Researcher: What surface does this nanobody cover on its target, an SMI1/KNR4 family protein from an unclassified Butyrivibrio?

Target sequence: MNVFNLINKKYKEKISLQEPLNCDDTLPKELIAILGHSNGIMEIMIHPKTGEMMEIGWIIYPYDEIKKWSSYYQNKYGLSGVVFSDDGAGNPFYLFDGKVYEYDPIDNESELIADSLEEFFRN

Starting nanobody: QVQLQESGGGLVQPGGSLRLSCAASGFTFSIRAMRWYRQAPGEEREFVAFISSSGGRTNYADSVKGRFTISRDNGKNTLYLQMNSLKPEDTAVYFCVAPGRFRDFSWGQGTQVTVSS

Predicted complex (target, then binder):
């Protein structure tokens, strides 16, 4: 039910949580709820040779990155939706009408990935 | 601990087939695009194939198009490369590659593919 708890339970020691942010915004409610627990969720691992913490990428963008990338893709590619993450290869994930899509800016194509943010992380 | 472990390589005659596997652990495999790279002795690493997080999009180096097929099973956290119609120039160590925020990474030893008569 709570998407933050699903992510946290699934990836607990492999994520870095951030300070909560209570935003009063038009973002989808499921993202607002996540940000209220953690303003972005960074995936991490320990470098196998150096022992240093490495940042893999955002599982959930912080608020400022959500706004930045949503505006960027809207302005440059006409993408309608809320960009909340990416696949690490330049293809953003976005929410539109409650569903999760992945956008390919090279081919200008979107793919339906999941019917909800919860399903996207339940896997 | 090993995060990416390649297997399935071997010695094969020209025209033969091999299927490589990459067992992934320790990261969010199902939401990450994945790649295969290869490296022949004395050469730089060369892109081979790309697959999106869901598996719905793929892309290939021109040298392998029509012969290689990348796939994934997100339920098993495993990446695959089906290699058909193998040629001597496909001889290389093959690596599965995961994205990182600042750079891609491969932590496994790779798997050797040798195509020779």
């Amino acid at each position: 039910m709570n998407v933050f708890n699903l992510i946290n339970k699934k990836y607990k020691e492999k994520i870095s949580l951030q300070e909560p942010l209570n935003c009063d915004d038009t973002l989808p409610k499921e993202l607002i709820a996540i940000l209220g627990h953690s303003n972005g969720i960074m995936e991490i691992m320990i470098h196998p040779k150096t022992g240093e913490m490495m940042e893999i990428g955002w599982i959930i963008y912080p608020y400022d990155e959500i706004k930045k990338w949503s505006s960027y893709y809207q302005n440059k590619y006409g993408l309608s939706g809320v960009v909340f993450s990416d696949d690490g290869a330049g293809n953003p994930f976005y929410l539109f009408d409650g569903k999760v899509y992945e956008y390919d800016p090279i081919d200008n194509e979107s793919e339906l990935i999941a019917d909800s943010l919860e399903e996207f992380f339940r896997n | 601990q090993v995060q990416l472990q390649e297997s399935g390589g071997g010695l094969v005659q020209p025209g033969g087939s091999l299927r490589l596997s990459c067992a992934a652990s320790g990261f969010t495999f199902s939401i990450r695009a994945m790649r295969w790279y290869r490296q022949a002795p004395g050469e730089e690493r060369e892109f081979v194939a790309f697959i999106s997080s869901s598996g719905g999009r793929t892309n290939y180096a021109d040298s392998v198009k029509g012969r290689f097929t990348i796939s994934r099973d997100n339920g098993k956290n495993t990446l695959y490369l089906q290699m058909n119609s193998l040629k001597p120039e496909d001889t290389a160590v093959y690596f599965c590659v995961a994205p990182g925020r600042f750079r891609d990474f491969s932590w496994g030893q790779g798997t050797q593919v040798t195509v020779s008569s």

Modeller: It covers strands, loops and some helix, where the target's acidic E43, E55, D87, E102 and D104 lie among hydrophobic M45, M54, F93 and F120. Numbering is sequential along each chain and follows no antibody scheme. All structures and outcomes here come from computation, with nothing measured in an assay.

Researcher: The first variant is A33->V/R101->T. The binder's A33, in CDR1, rests on target D87 and shares a backbone hydrogen bond with it. R101, in CDR3, lies against M42, forms a salt bridge with E55 and bonds to I56 backbone to backbone. What is the expected effect?

Modeller: Binding is expected to fall sharply, and no reliable pose emerges. Valine may crowd D87, and threonine cannot replace the salt bridge, but the two effects cannot be separated.

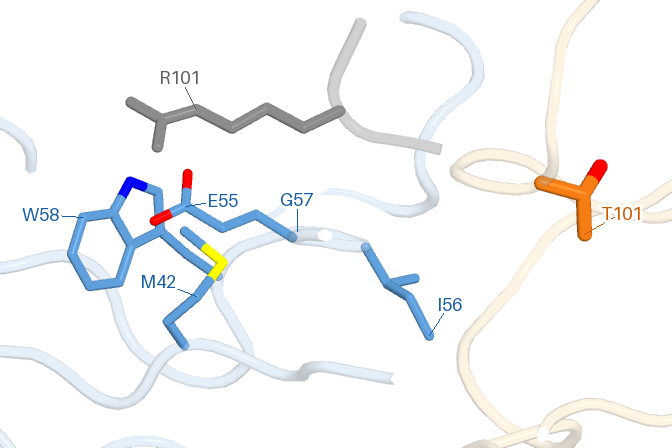
R101->T is laid onto the earlier pose near M42, E55 and I56, with the old side chain gray, the new one orange and target residues blue. Here and below, any dashes link polar atoms that lie close in one sampled model; the text goes by what most predictions agree on, which may be fewer bonds.

Researcher: Would S52->N/F105->I improve the binder? S52, in CDR2, only grazes target E102, and F105, in CDR3, leans on M54.

Modeller: Probably, yes. Predicted binding improves, making this the best design so far. N52 hydrogen bonds to target E102 and E111, and I105 settles against M45. The longer amide plausibly reaches carboxylates that serine cannot, though either mutation could supply the gain.

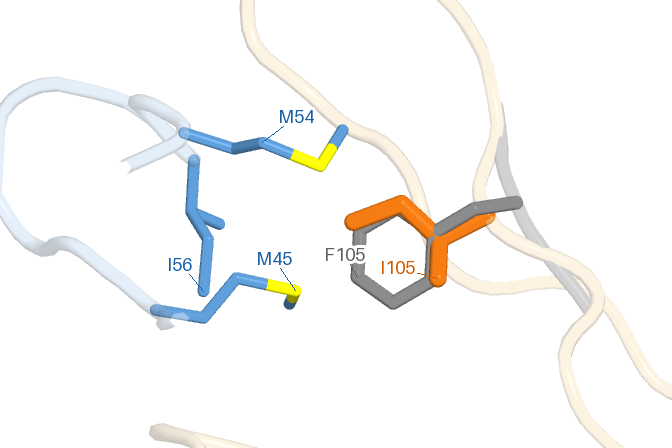
F105->I is shown with target M45, M54 and I56.

Researcher: In CDR1, G26 skims target K14, while R32 pairs with E43, touches I56 and bonds to the D86 backbone. Is G26->Y/R32->Q a poorer binder than the best design so far?

Modeller: Yes, it is predicted to be far poorer, with no dependable pose. Glutamine gives up the charge that complements E43, a likely cost, but tyrosine might also disturb the loop.

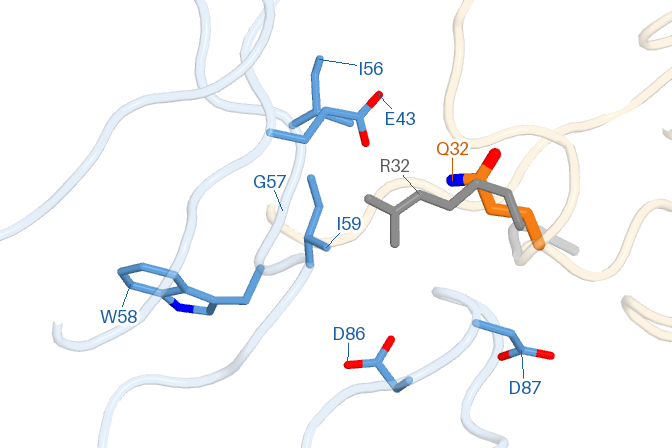
R32->Q is shown near target E43, I56 and D86.

Researcher: What should S30->P/S54->F do? CDR1's S30 scarcely meets target N123, and CDR2's S54 hydrogen bonds to E111.

Modeller: It is expected to weaken binding. P30 remains at the fringe, while F54 trades the hydrogen bond for contact with target F93, I113 and F120. That hydrophobic contact may not repay the lost polar one, or proline may strain CDR1.

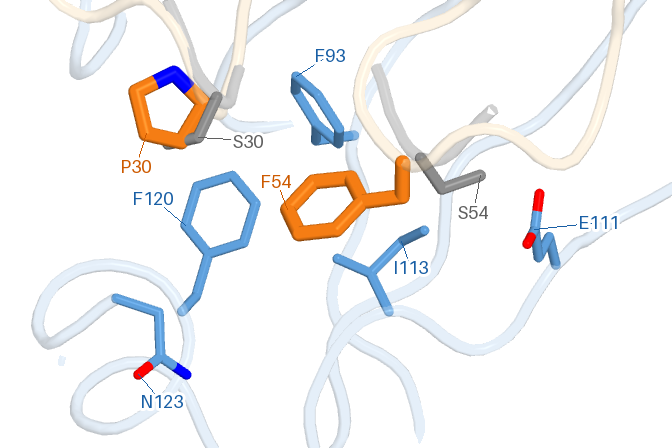
S54->F and S30->P are shown with target F93, E111, I113, F120 and N123.

Researcher: Would A33->N alone help, where alanine sits against target D87 with its backbone bond?

Modeller: Probably not; it looks much worse, and the prediction finds no convincing pose. With the backbones this close, there may be too little room for asparagine.

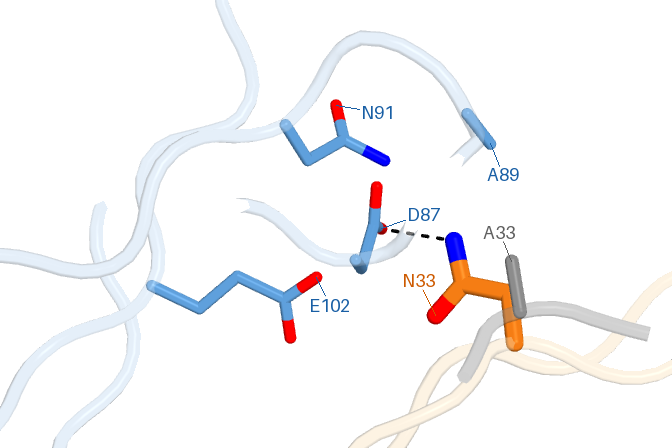
A33->N is shown near target D87, A89 and N91.

Researcher: N52 bonds to target E102 and E111. Does N52->T give a poorer binder?

Modeller: Yes, a poorer one in the prediction. Threonine loses both bonds and only brushes N91 and E102. It is still polar, so its shorter reach is the likely problem.

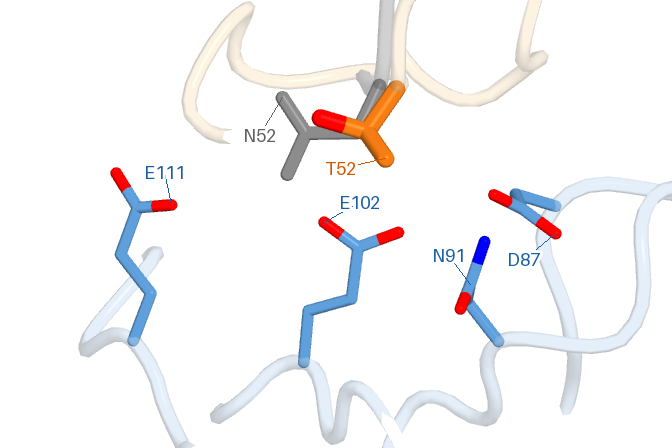
N52->T is shown with target N91, E102 and E111.

Researcher: What is expected from A33->I, again at the close contact with target D87?

Modeller: A large loss of binding is expected. Isoleucine keeps the backbone bond and touches both D87 and A89, but the binder's F50 loses its contact with A89. Together with the valine and asparagine variants, this suggests that extra bulk fits badly here, whether polar or hydrophobic.

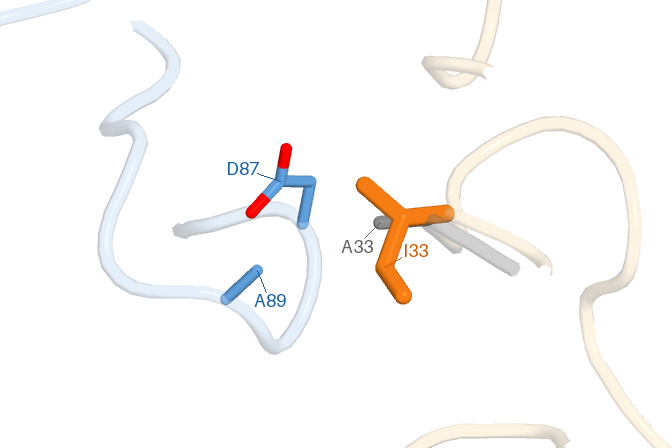
A33->I is shown with target D87 and A89.

Researcher: Would F102->N/R103->K be an improvement? These CDR3 residues make only glancing contact, F102 with target E55 and R103 with M54.

Modeller: Probably not; predicted binding looks about the same, so neither mutation is kept. N102 has no lasting contact, and K103 still grazes M54. In this pose, both positions seem to contribute little.

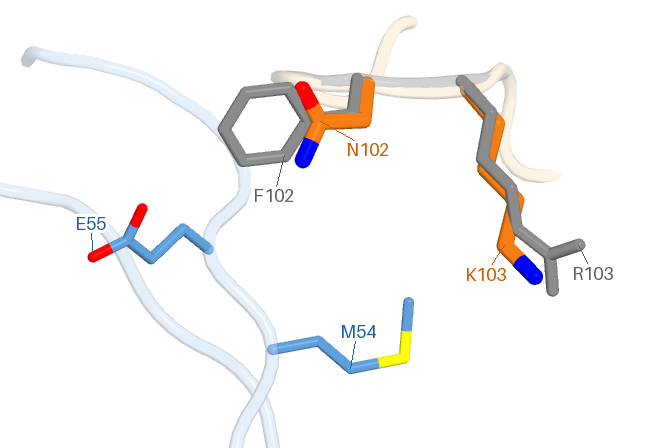
R103->K and F102->N are shown near target M54 and E55.

Researcher: Is G26->S/N52->M poorer? G26 hardly reaches target K14, and N52 has its bonds to E102 and E111.

Modeller: No, it is predicted to bind better and becomes the best design so far. S26 rests on K14, and M52 lies along N91, E102 and D104. Elsewhere, the binder's S54 gains a hydrogen bond to E102, and Q3 and F27 take over from V2 against M45. Methionine's long, flexible chain may cover this patch well enough to replace the hydrogen bonds, although S26 could share the credit.

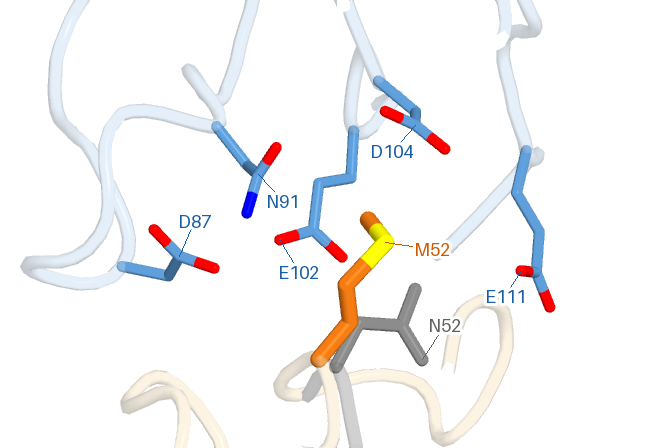
N52->M is shown with target N91, E102, D104 and E111.

Researcher: What about S26->E/G100->Y? S26 now rests on target K14, while G100, in CDR3, lightly touches E55 and I56.

Modeller: That is expected to diminish binding greatly. E26 makes little contact with K14 despite their opposite charges. Y100 meets I56, but the binder's F27 leaves M45, R32 loses a bond to the G57 backbone, and R101 leaves M42. A ring in place of glycine may displace its neighbours, though the glutamate could also contribute.

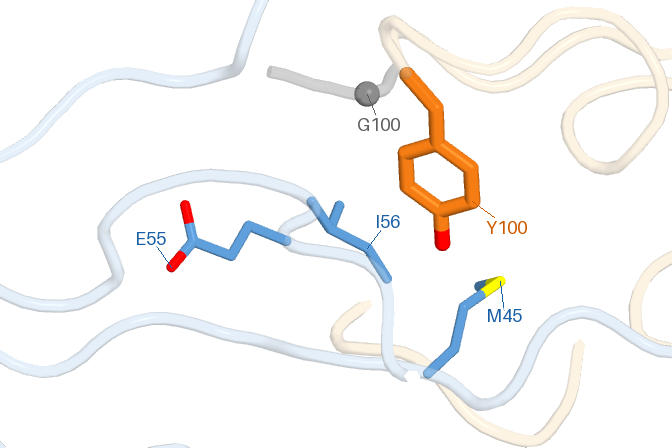
G100->Y is shown with target M45, E55 and I56.

Researcher: Would R32->W/R103->G improve things? R32 pairs with target E43 and bonds to the G57 and D86 backbones. R103 now forms a salt bridge with E52 and lies on M54.

Modeller: Probably not; predicted binding is far worse, with no trustworthy pose. Two salt bridges to an acidic surface are removed, and tryptophan may fit poorly. Both variants that replace R32 fare badly, but neither changes it alone.

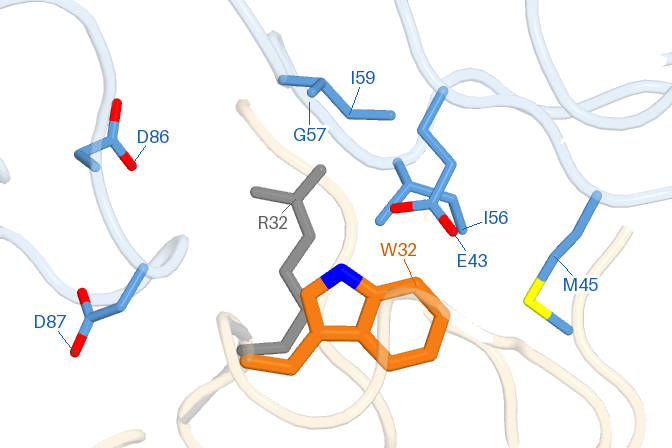
R32->W is laid onto the earlier pose near target E43, G57 and D86.

Researcher: P99, in CDR3, sits on target G88. Is P99->Y a poorer binder?

Modeller: No, it is modelled as a better one, and is now the best design so far. Tyrosine covers both G88 and A89, whose minimal side chains plausibly leave room for a ring. The binder's F102 also gains contact with M42 and I56, including a backbone bond to I56, so removing proline may let CDR3 resettle. The gain comes despite F27 leaving M45 and R32 losing its bonds to the G57 and D86 backbones.

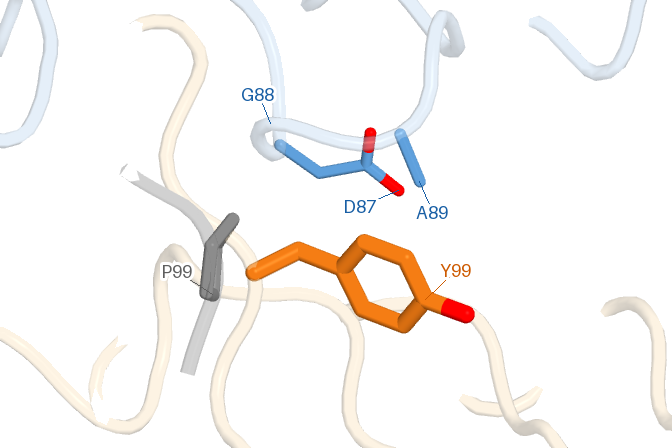
P99->Y is shown with target D87, G88 and A89.

Researcher: What is the expected effect of S26->G/M52->S? S26 now only skims target K14, while M52 spans N91, E102 and D104.

Modeller: Binding is expected to drop steeply. G26 still skims K14, and S52 barely reaches D87 and E102. The binder's S54 switches a hydrogen bond from E102 to E111, and R57 loses its bond to N91 while gaining a salt bridge with D107. The shortened side chain at 52 is the likelier cause, consistent with the threonine result, though it is not isolated here.

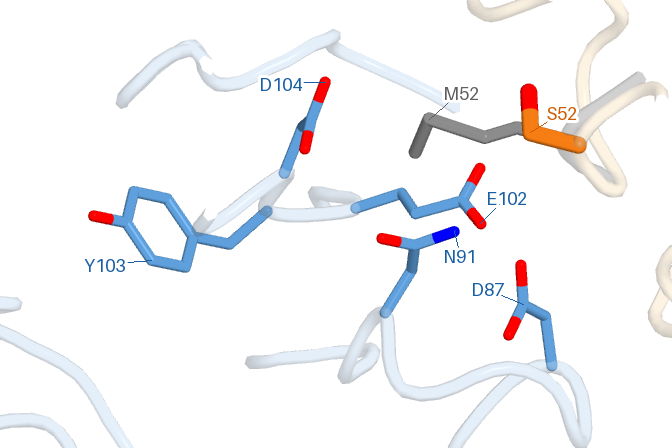
M52->S is shown with target D87, N91, E102 and D104.

Researcher: Would R57->W make a better binder? This CDR2 arginine bonds to target N91, lies against D104 and I106, and forms a salt bridge with D104.

Modeller: Probably not; it looks far worse, and no credible pose is predicted. Arginine offers both a nonpolar stem and a charged tip. Tryptophan might cover I106, but it cannot balance the charge on D104.

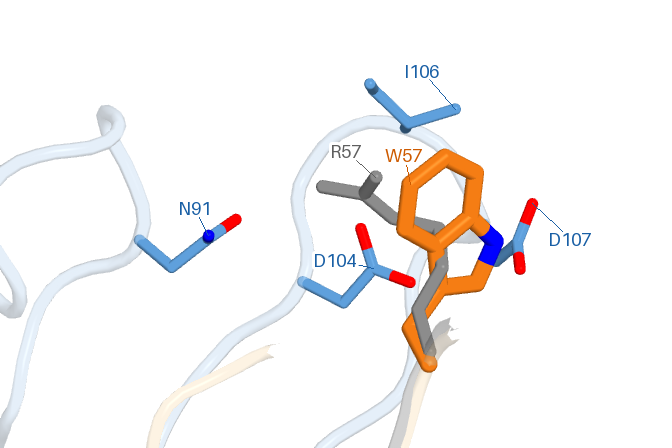
R57->W is laid onto the earlier pose near target N91, D104, I106 and D107.

Researcher: Is Y99->T/R103->P poorer? Y99 covers target G88 and A89. R103 now touches M54 and I56, with a backbone bond to I56.

Modeller: Yes, far poorer by prediction. T99 keeps G88 and bonds to the D87 backbone but gives up A89, and P103 has no stable contact. The binder's F102 loses M42, G57 and its backbone bond to I56, although R101 gains contact with I56. Proline lacks a backbone NH and may disrupt the pairing with this strand; losing the tyrosine may matter too.

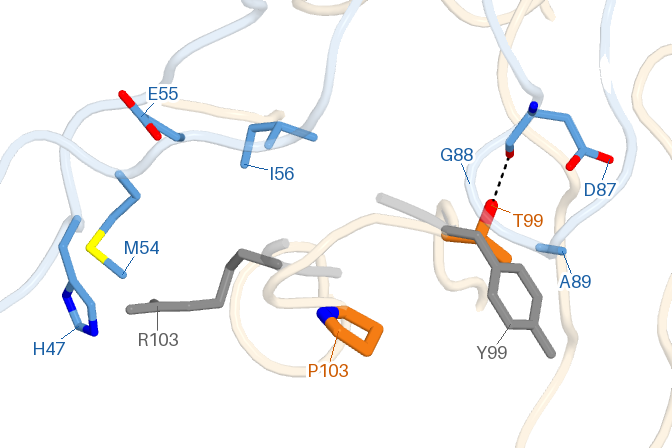
Y99->T and R103->P are shown with target M54, I56, D87, G88 and A89.

Researcher: What should F102->Y do? F102 lies against target M42, I56, G57 and W58 and has its backbone bond to I56.

Modeller: It is expected to have essentially no effect, so phenylalanine stays. Tyrosine retains most contacts and hydrogen bonds to W58 instead of packing against it, apparently an even exchange.

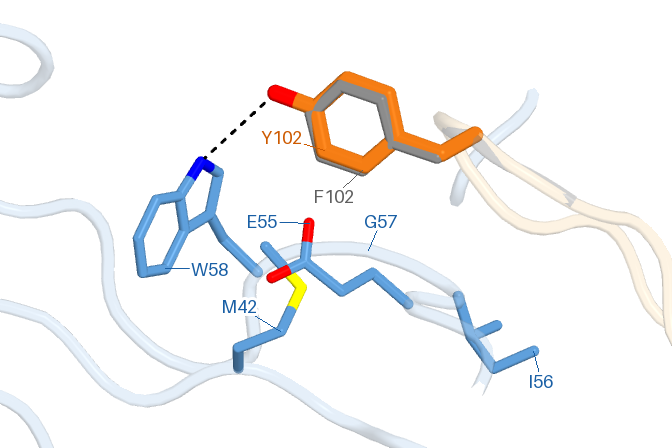
F102->Y is shown with target M42, I56, G57 and W58.

Researcher: Which design is best overall?

Modeller: The one carrying G26->S/S52->M/P99->Y/F105->I relative to the start. It is predicted to bind far better than the starting nanobody, and its modelled interface is confident.

Final sequence: QVQLQESGGGLVQPGGSLRLSCAASSFTFSIRAMRWYRQAPGEEREFVAFIMSSGGRTNYADSVKGRFTISRDNGKNTLYLQMNSLKPEDTAVYFCVAYGRFRDISWGQGTQVTVSS

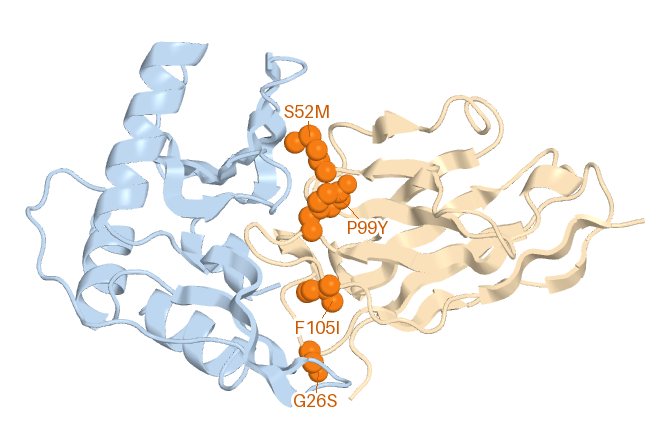
The final complex shows the target in pale blue, the binder in pale orange and the side chains that differ from the start as orange spheres.

Researcher: What does this target want from a binder?

Modeller: The predictions favor arginine facing its acids: binder R57 at D104 and, with less direct evidence, R32 at E43 and R101, which ends up pairing with E65 and D86. They favor small alanine at 33 against D87, a side chain with reach such as methionine at 52, and tyrosine at 99 over G88 and A89. Serine at 54 suits E102, and either phenylalanine or tyrosine serves at 102, where CDR3 bonds to the backbone of target I56.

The modelled interface also rests on positions never varied: binder T28 against Y11, E43 and I59, I31 against F93 and F120, and W107 against M45, P48 and M54. The predictions argue against enlarging 33, shortening 52 or putting tryptophan at 57. More tentatively, since these come from paired mutations, they disfavor replacing R32, a ring at 54 or 100, and proline at 103.